The target is a DUF6933 domain-containing protein from Gammaproteobacteria.

Target sequence: MIQLRCTKKVQDFIGIKKDNLCEISECETMLGNWMVNIFIQDRRKVICFMNERTLLSFVLTGVKKTKAKEALESFPIGLSQLLTFEAIDSGAIESLIQDSSKIEITATNSRKLLGNMNDLIYLYQSLITAEGGLGHCDMTSIIMKINRTPQRVLDWGNSITVTKALLQCAT

Starting nanobody, numbered sequentially rather than by an antibody scheme: QVQLVETGGGLVQPGGSLRLSCTASGFTFSNSVMTWYRQAPGKQRELVAVIRPKGGRTNYTDSVRGRFTISRDNTKNMVYLQMNSLKPEDTAVYYCNVLLDLSWGQGTQVTVSS

Folding the sequences together gives this model.
């Protein structure tokens, strides 16, 4: 079980009321919990997920308002795709996907992590635009580049390197 | 808008073969990583195969490696999945998609019955 820390934009998008948000809790999964935000690119909604411990991120496109809640339930699919593309061991991926089979939705609880998320979104938007927009960009290459960008909060390491190190320790 | 049409599914005996096709539109196909997924009844969709746009590098989930082959034709905006040595556990609805996109097609049913 994991928790998705959803911004107000995401809460409004999926139509969840404050009374139905789960309480914030710690989890013992290998990567822990994730922050979720949504942004508009080329008149389309894009959902961004960022790991709270490593800042590993990915985006999901093709999001429709009529299936807004299903978009968050697609988190395990998106994570599996990213980790497969990064050549993570298939056993580690299967374990992470099993841990994310039950998802709880919470509010955000860290202004600092929200700042990191919004910085990543700005970078996603900049790179997507530079490559000609959502219909033309190589999204996988953009995600891989962002996850290899040095981050000050990671002591100038990058999120994919920190993530791989964490997964090796959790074996 | 990403649009995908899967075809080629059917009923086949164990050990048989099928070739799935996917016609893609609404995006620059030649820049996109393409995938095949499957979903068995009562289970989550699972990744089956991935093919990169440049160089055509492929990857597979362990359960299909050596039996399934993903390929693409960038001139026709098509992705294929050749499935050999089919097993009952391969029974599922098969979907193609752009990596990390949620615009799923209807899929194509593959049934392997003993």
């Amino acid at each position: 079980m994991i928790q998705l820390r959803c911004t107000k934009k995401v809460q409004d998008f999926i139509g969840i009321k404050k009374d139905n948000l789960c309480e914030i809790s710690e989890c013992e999964t290998m990567l822990g919990n994730w922050m979720v935000n949504i942004f508009i690119q080329d008149r389309r909604k894009v959902i961004c997920f960022m790991n709270e411990r490593t800042l590993l991120s990915f985006v999901l496109t093709g999001v429709k308002k009529t299936k807004a809640k299903e978009a968050l339930e697609s988190f395990p699919i998106g994570l599996s795709q990213l980790l497969t593309f990064e050549a993570i061991d298939s056993g580690a991926i299967e374990s992470l996907i099993q841990d994310s089979s039950k998802i709880e939705i919470t509010a955000t609880n860290s202004r600092k992590l929200l700042g990191n998320m919004n910085d990543l979104i700005y970078l996603y938007q900049s790179l997507i635009t530079a490559e000609g927009g959502l219909g033309h960009c190589d999204m996988t290459s953009i995600i891989m580049k962002i996850n290899r960008t040095p981050q000050r909060v990671l002591d100038w390491g990058n999120s994919i390197t920190v993530t791989k190190a964490l997964l090796q320790c959790a074996t | 808008q990403v649009q995908l049409v899967e075809t080629g599914g059917g009923l086949v005996q164990p050990g048989g073969s099928l070739r799935l096709s996917c016609t893609a539109s609404g995006f620059t196909f030649s820049n996109s990583v393409m995938t095949w997924y499957r979903q068995a009844p009562g289970k989550q969709r699972e990744l089956v195969a991935v093919i990169r746009p440049k160089g055509g590098r492929t990857n597979y989930t362990d359960s299909v490696r050596g039996r399934f082959t993903i390929s693409r034709d960038n001139t026709k905006n098509m992705v294929y999945l050749q499935m050999n040595s089919l097993k009952p556990e391969d029974t599922a609805v098969y979907y193609c998609n752009v990596l990390l996109d949620l615009s799923w097609g209807q899929g194509t049913q593959v049934t392997v019955s003993s």

All structures and binding changes here are computed predictions, not measurements.

## Mutant 1

Problem: The substitution is L to A at position 99, in the binder's CDR3. L99 rests against target Q81, F85 and T140. How should this mutant rank against the starting design?

Solution: Far above it in predicted binding, so it becomes the running best. A99 keeps only the F85 contact, and binder L100 now reaches F85 too. Binder R52 and D101 lose some packing. The smaller residue probably lets its neighbour settle against the target.

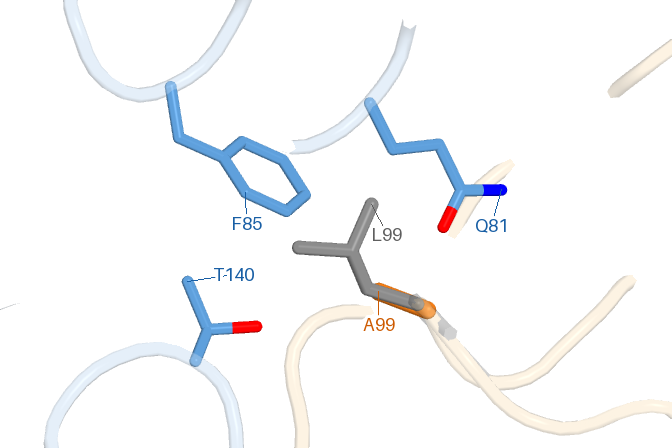
L to A at position 99, with the old side chain gray, the new one orange, and target Q81, F85 and T140 blue. Throughout, dashed lines are the polar contacts of just the one model drawn; only those that persist from model to model count as bonds in the text.

## Mutant 2

Problem: CDR3 takes L to G at position 100. L100 contacts target L60, G78, Q81, F85 and I143, and its backbone hydrogen-bonds to T61 and Q81. Would dropping this mutant mean missing a better binder?

Solution: No, predicted binding declines sharply. Glycine keeps the backbone bonds but loses all the packing, suggesting that this largely hydrophobic pocket needs filling.

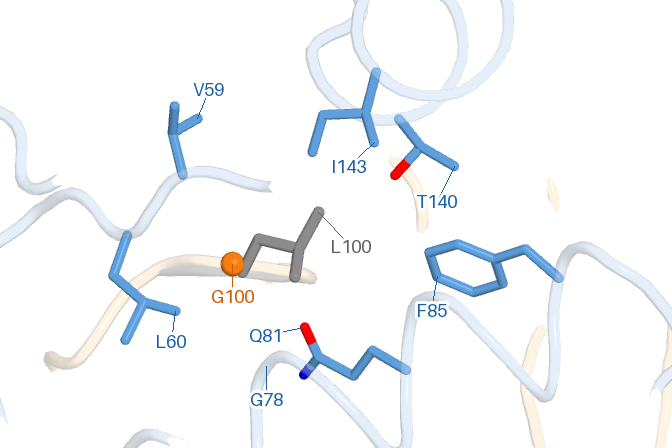
L to G at position 100, with target L60, F85 and I143.

## Mutant 3

Problem: In CDR3, L102 lies against target L60, A71 and S74 and pairs backbones with T61. Predict the effect of L to F at position 102 on complex formation.

Solution: It is predicted to be strongly disfavoured, so L102 stays. F102 keeps T61, A71 and S74 but trades L60 for V63 and E70. The ring may be too bulky to sit where leucine does.

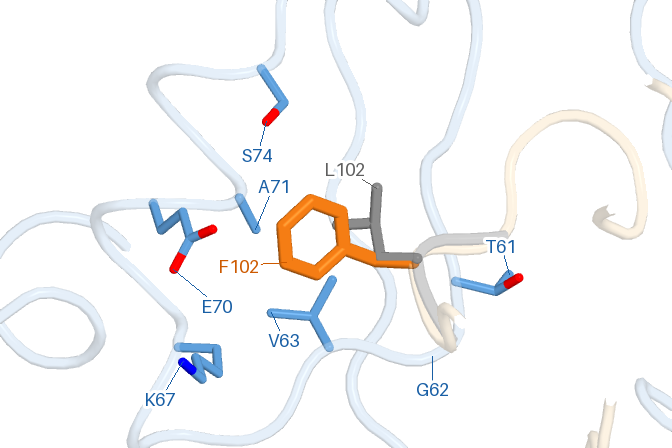
L to F at position 102, with target V63, E70, A71 and S74.

## Mutant 4

Problem: In CDR1, F27 only grazes target G135. Following F to Y at position 27, how does the binder compare with the running best?

Solution: It is predicted to bind worse. Y27 packs against G135, but binder T28 loses a hydrogen bond to that residue, and binder L102 loses target S74. Accommodating the hydroxyl may disturb more useful contacts.

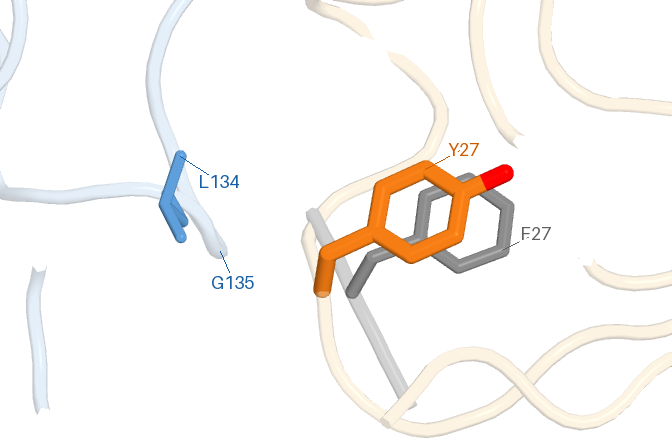
F to Y at position 27, with target L134 and G135.

## Mutant 5

Problem: CDR2 takes P to L at position 53, where proline just brushes target D138. How should this mutant rank against the running best?

Solution: About level in predicted binding, so P53 stays. Leucine makes fuller contact with D138, but a nonpolar group probably gains little against a carboxylate.

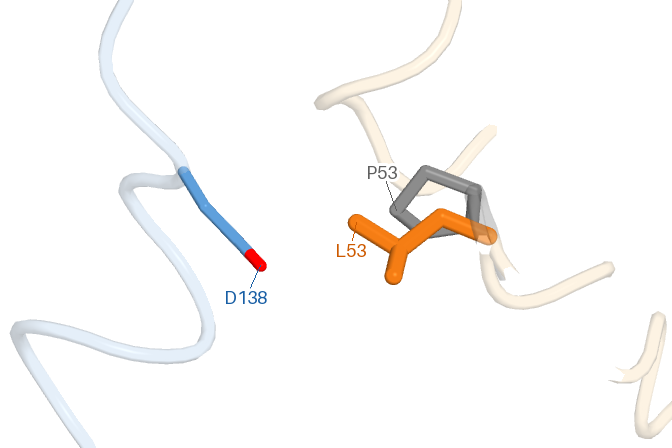
P to L at position 53, with target D138.

## Mutant 6

Problem: CDR3 takes L to I at position 100, where leucine sits among target L60, G78, Q81, F85 and I143. Would discarding this mutant forfeit a better binder?

Solution: No, modelled binding falls steeply. Isoleucine gains target V59 but loses G78, F85 and one hydrogen bond to T61. Branching next to the backbone seems to fit poorly, despite similar hydrophobicity.

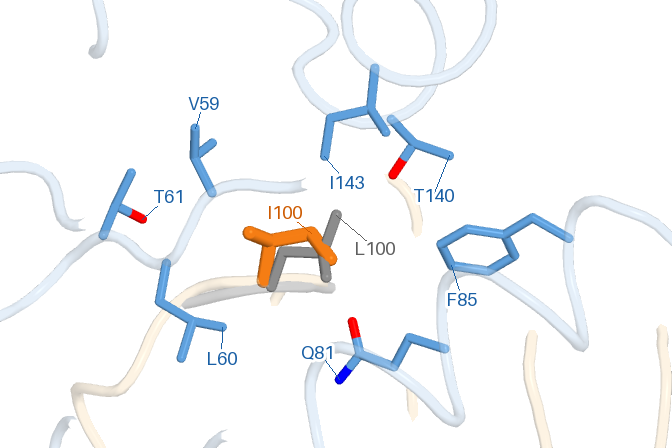
L to I at position 100, with target V59, L60, T61 and F85.

## Mutant 7

Problem: In CDR3, D101 hydrogen-bonds to target T61 and the backbone of G62. Predict how D to Y at position 101 affects complex formation.

Solution: It is predicted to be disfavoured. Tyrosine replaces both bonds with packing. Binder S103 gains a bond to target G62, while binder L102 loses target S74. A short polar side chain apparently suits this loop better.

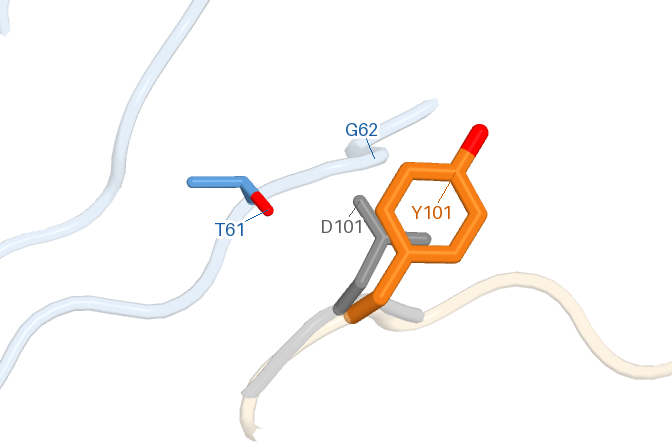
D to Y at position 101, with target T61 and G62.

## Mutant 8

Problem: CDR3's L100 occupies the pocket lined by target L60, G78, Q81, F85 and I143. Following L to E at position 100, how does the binder compare with the running best?

Solution: It is expected to bind comparably, and L100 stays. Glutamate keeps the backbone bonds and packs against target M139 and I143. Its methylenes may partly stand in for leucine, but the contacts do not explain why a charge is tolerated.

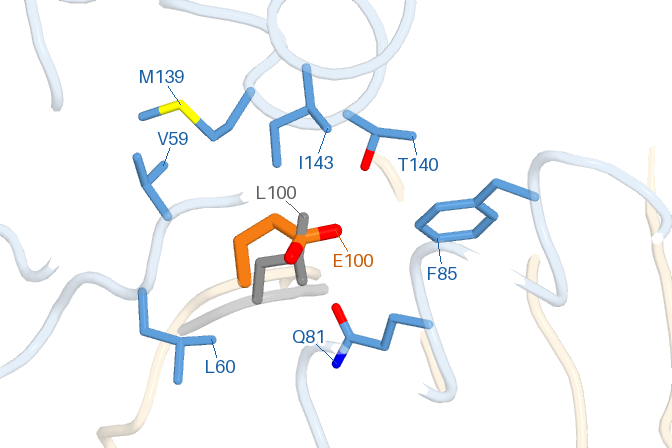
L to E at position 100, with target Q81, M139 and I143.

## Mutant 9

Problem: CDR1 takes S to R at position 32, where serine has no consistent target contact. How should this mutant rank against the running best?

Solution: Above it in predicted binding, so R32 joins A99 in the running best. Arginine only skims target L134, C137, D138 and M139. Attraction to the acidic D138 may help, though no salt bridge appears.

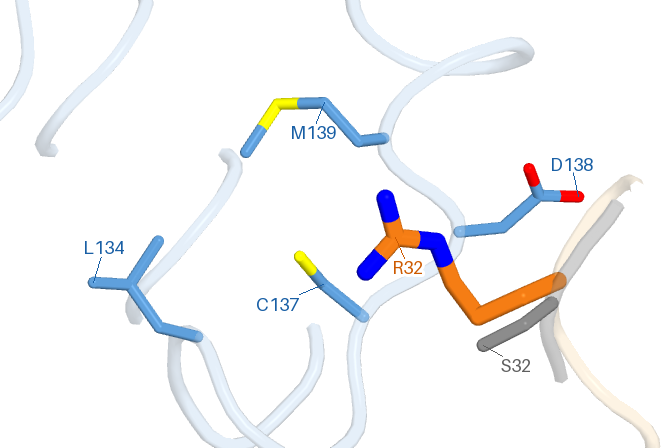
S to R at position 32, with target L134, C137, D138 and M139.

## Mutant 10

Problem: CDR1 takes R to F at position 32, where arginine lightly touches target L134 and C137 through M139. Would dropping this mutant mean missing a better binder?

Solution: No, predicted binding is far weaker. Phenylalanine lies against target G135 and H136 instead. That packing probably cannot replace arginine's reach and charge near D138.

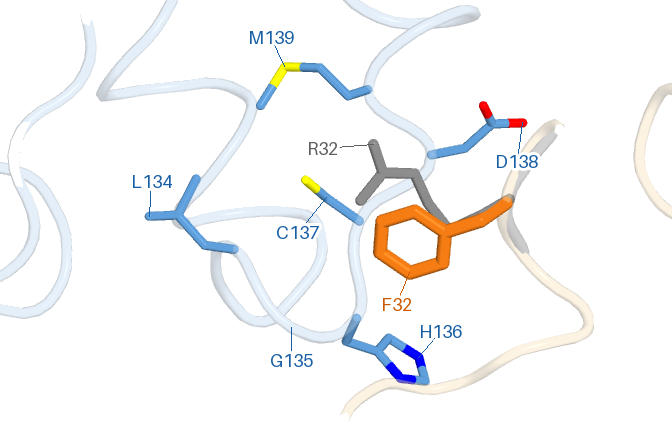
R to F at position 32, with target G135, H136 and D138.

## Mutant 11

Problem: In CDR2, P53 scarcely meets target D138. Predict the effect of P to R at position 53 on complex formation.

Solution: It is predicted to be essentially unaffected, so P53 stays. Arginine forms a salt bridge with D138, but the costs of shedding water and ordering a long side chain may cancel the benefit.

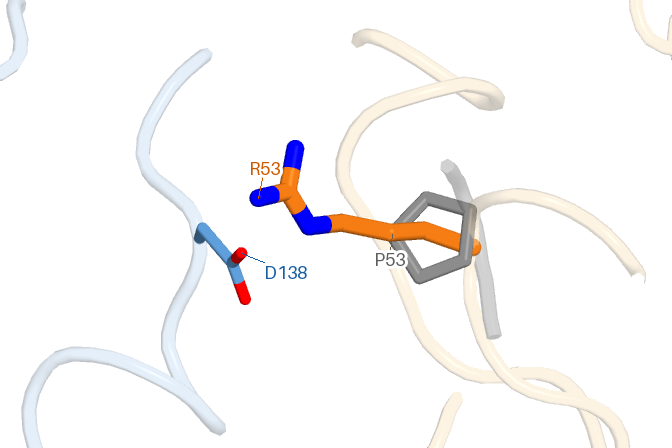
P to R at position 53, with target D138.

## Mutant 12

Problem: CDR3's L100 now contacts target L60, Q81, F85 and I143. Following L to F at position 100, how does the binder compare with the running best?

Solution: It is predicted to bind better, and F100 is carried forward. The ring keeps those contacts and adds target F58, G78, L82 and T140, with the backbone bonds intact. It likely fills the pocket more completely.

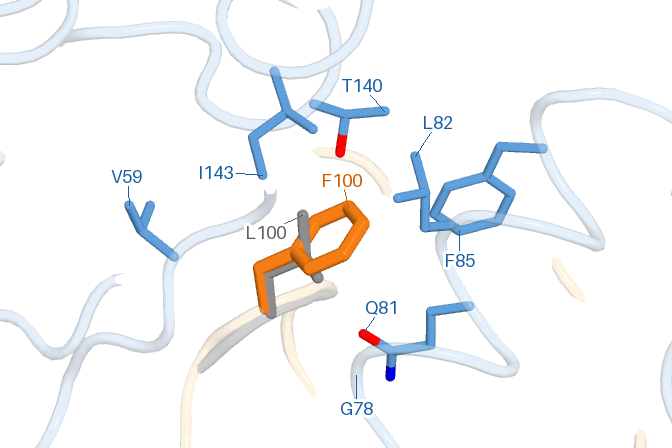
L to F at position 100, with target G78, L82, F85 and T140.

## Mutant 13

Problem: CDR1 takes R to E at position 32, where arginine grazes target L134 and C137 through M139. How should this mutant rank against the running best?

Solution: Below it in computed binding. Glutamate brushes only C137 and M139. Binder F27 gains packing with target G135, while binder Q1 loses target R44. Repulsion from D138 is a plausible cause.

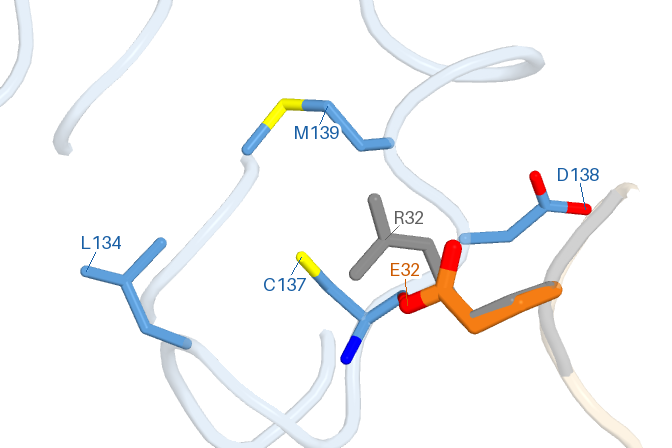
R to E at position 32, with target C137, D138 and M139.

## Mutant 14

Problem: CDR3 takes A to R at position 99, where alanine touches target F85. Would leaving this mutant out forfeit a better binder?

Solution: No, predicted binding declines. Arginine contacts target Q81 and F85 and bonds to Q81's backbone. Binder R52 regains F85, but binder F100 loses it. Like leucine, a large residue here seems to crowd position 100.

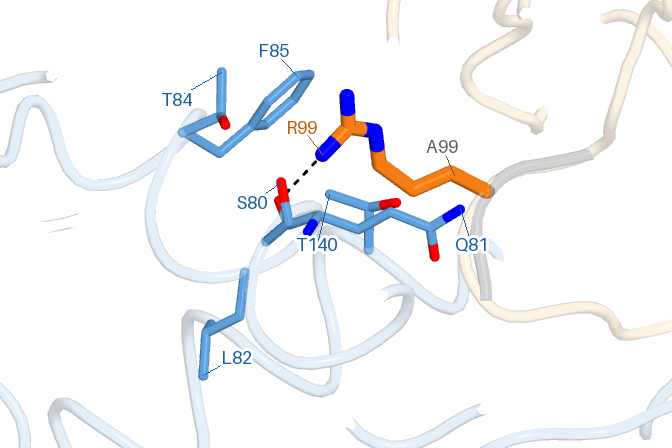
A to R at position 99, with target Q81 and F85.

## Mutant 15

Problem: With R32 and F100 in the binder, CDR1's F27 still hardly reaches target G135. Following F to Y at position 27, how does the binder compare with the running best?

Solution: It is again predicted to bind worse. Y27 packs against target R44 and G135 and hydrogen-bonds to R44. Binder R32 gains target M139, and binder L102 gains target G62 and V63 but again loses S74. That shift may matter, though the contacts give no clear explanation.

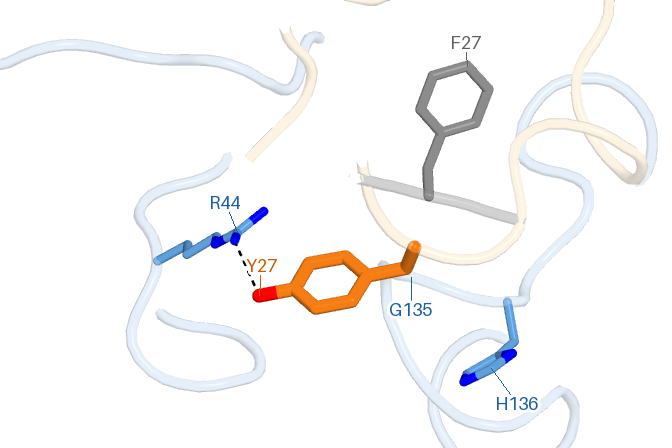
F to Y at position 27, with target R44, G135 and H136.

## What the predictions favour

The best design combines L to A at position 99, S to R at position 32 and L to F at position 100. It is predicted to bind far better than the start, with a confidently modelled interface.

Final sequence: QVQLVETGGGLVQPGGSLRLSCTASGFTFSNRVMTWYRQAPGKQRELVAVIRPKGGRTNYTDSVRGRFTISRDNTKNMVYLQMNSLKPEDTAVYYCNVAFDLSWGQGTQVTVSS

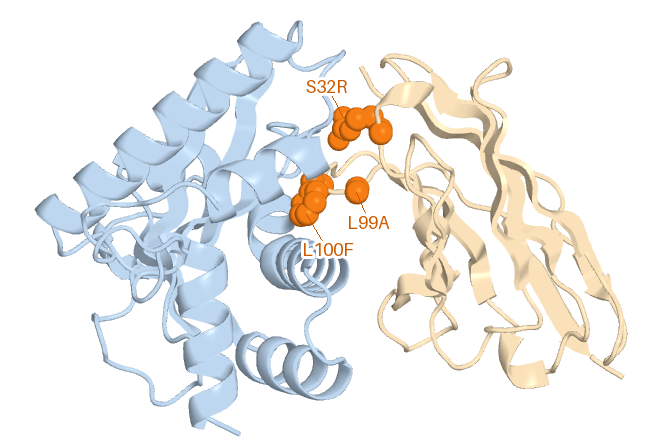
The final complex, with the target pale blue, the binder pale orange and the substituted side chains as orange spheres.

CDR3 carries much of the modelled interface, with binder positions 100 and 102 pairing backbones with target T61. The predictions favour a small residue at 99, phenylalanine at 100 to fill the hydrophobic pocket, a hydrogen-bonding aspartate at 101 and leucine at 102. In CDR1, where T28 and N31 bond to the target's G135–H136 stretch, they favour keeping F27 and placing arginine at 32, near target D138.

They disfavour bulk at binder position 99, glycine or isoleucine at 100, tyrosine at 27 or 101, phenylalanine at 32 or 102, and glutamate at 32. Extra contact at 53, even a salt bridge, brings no predicted gain.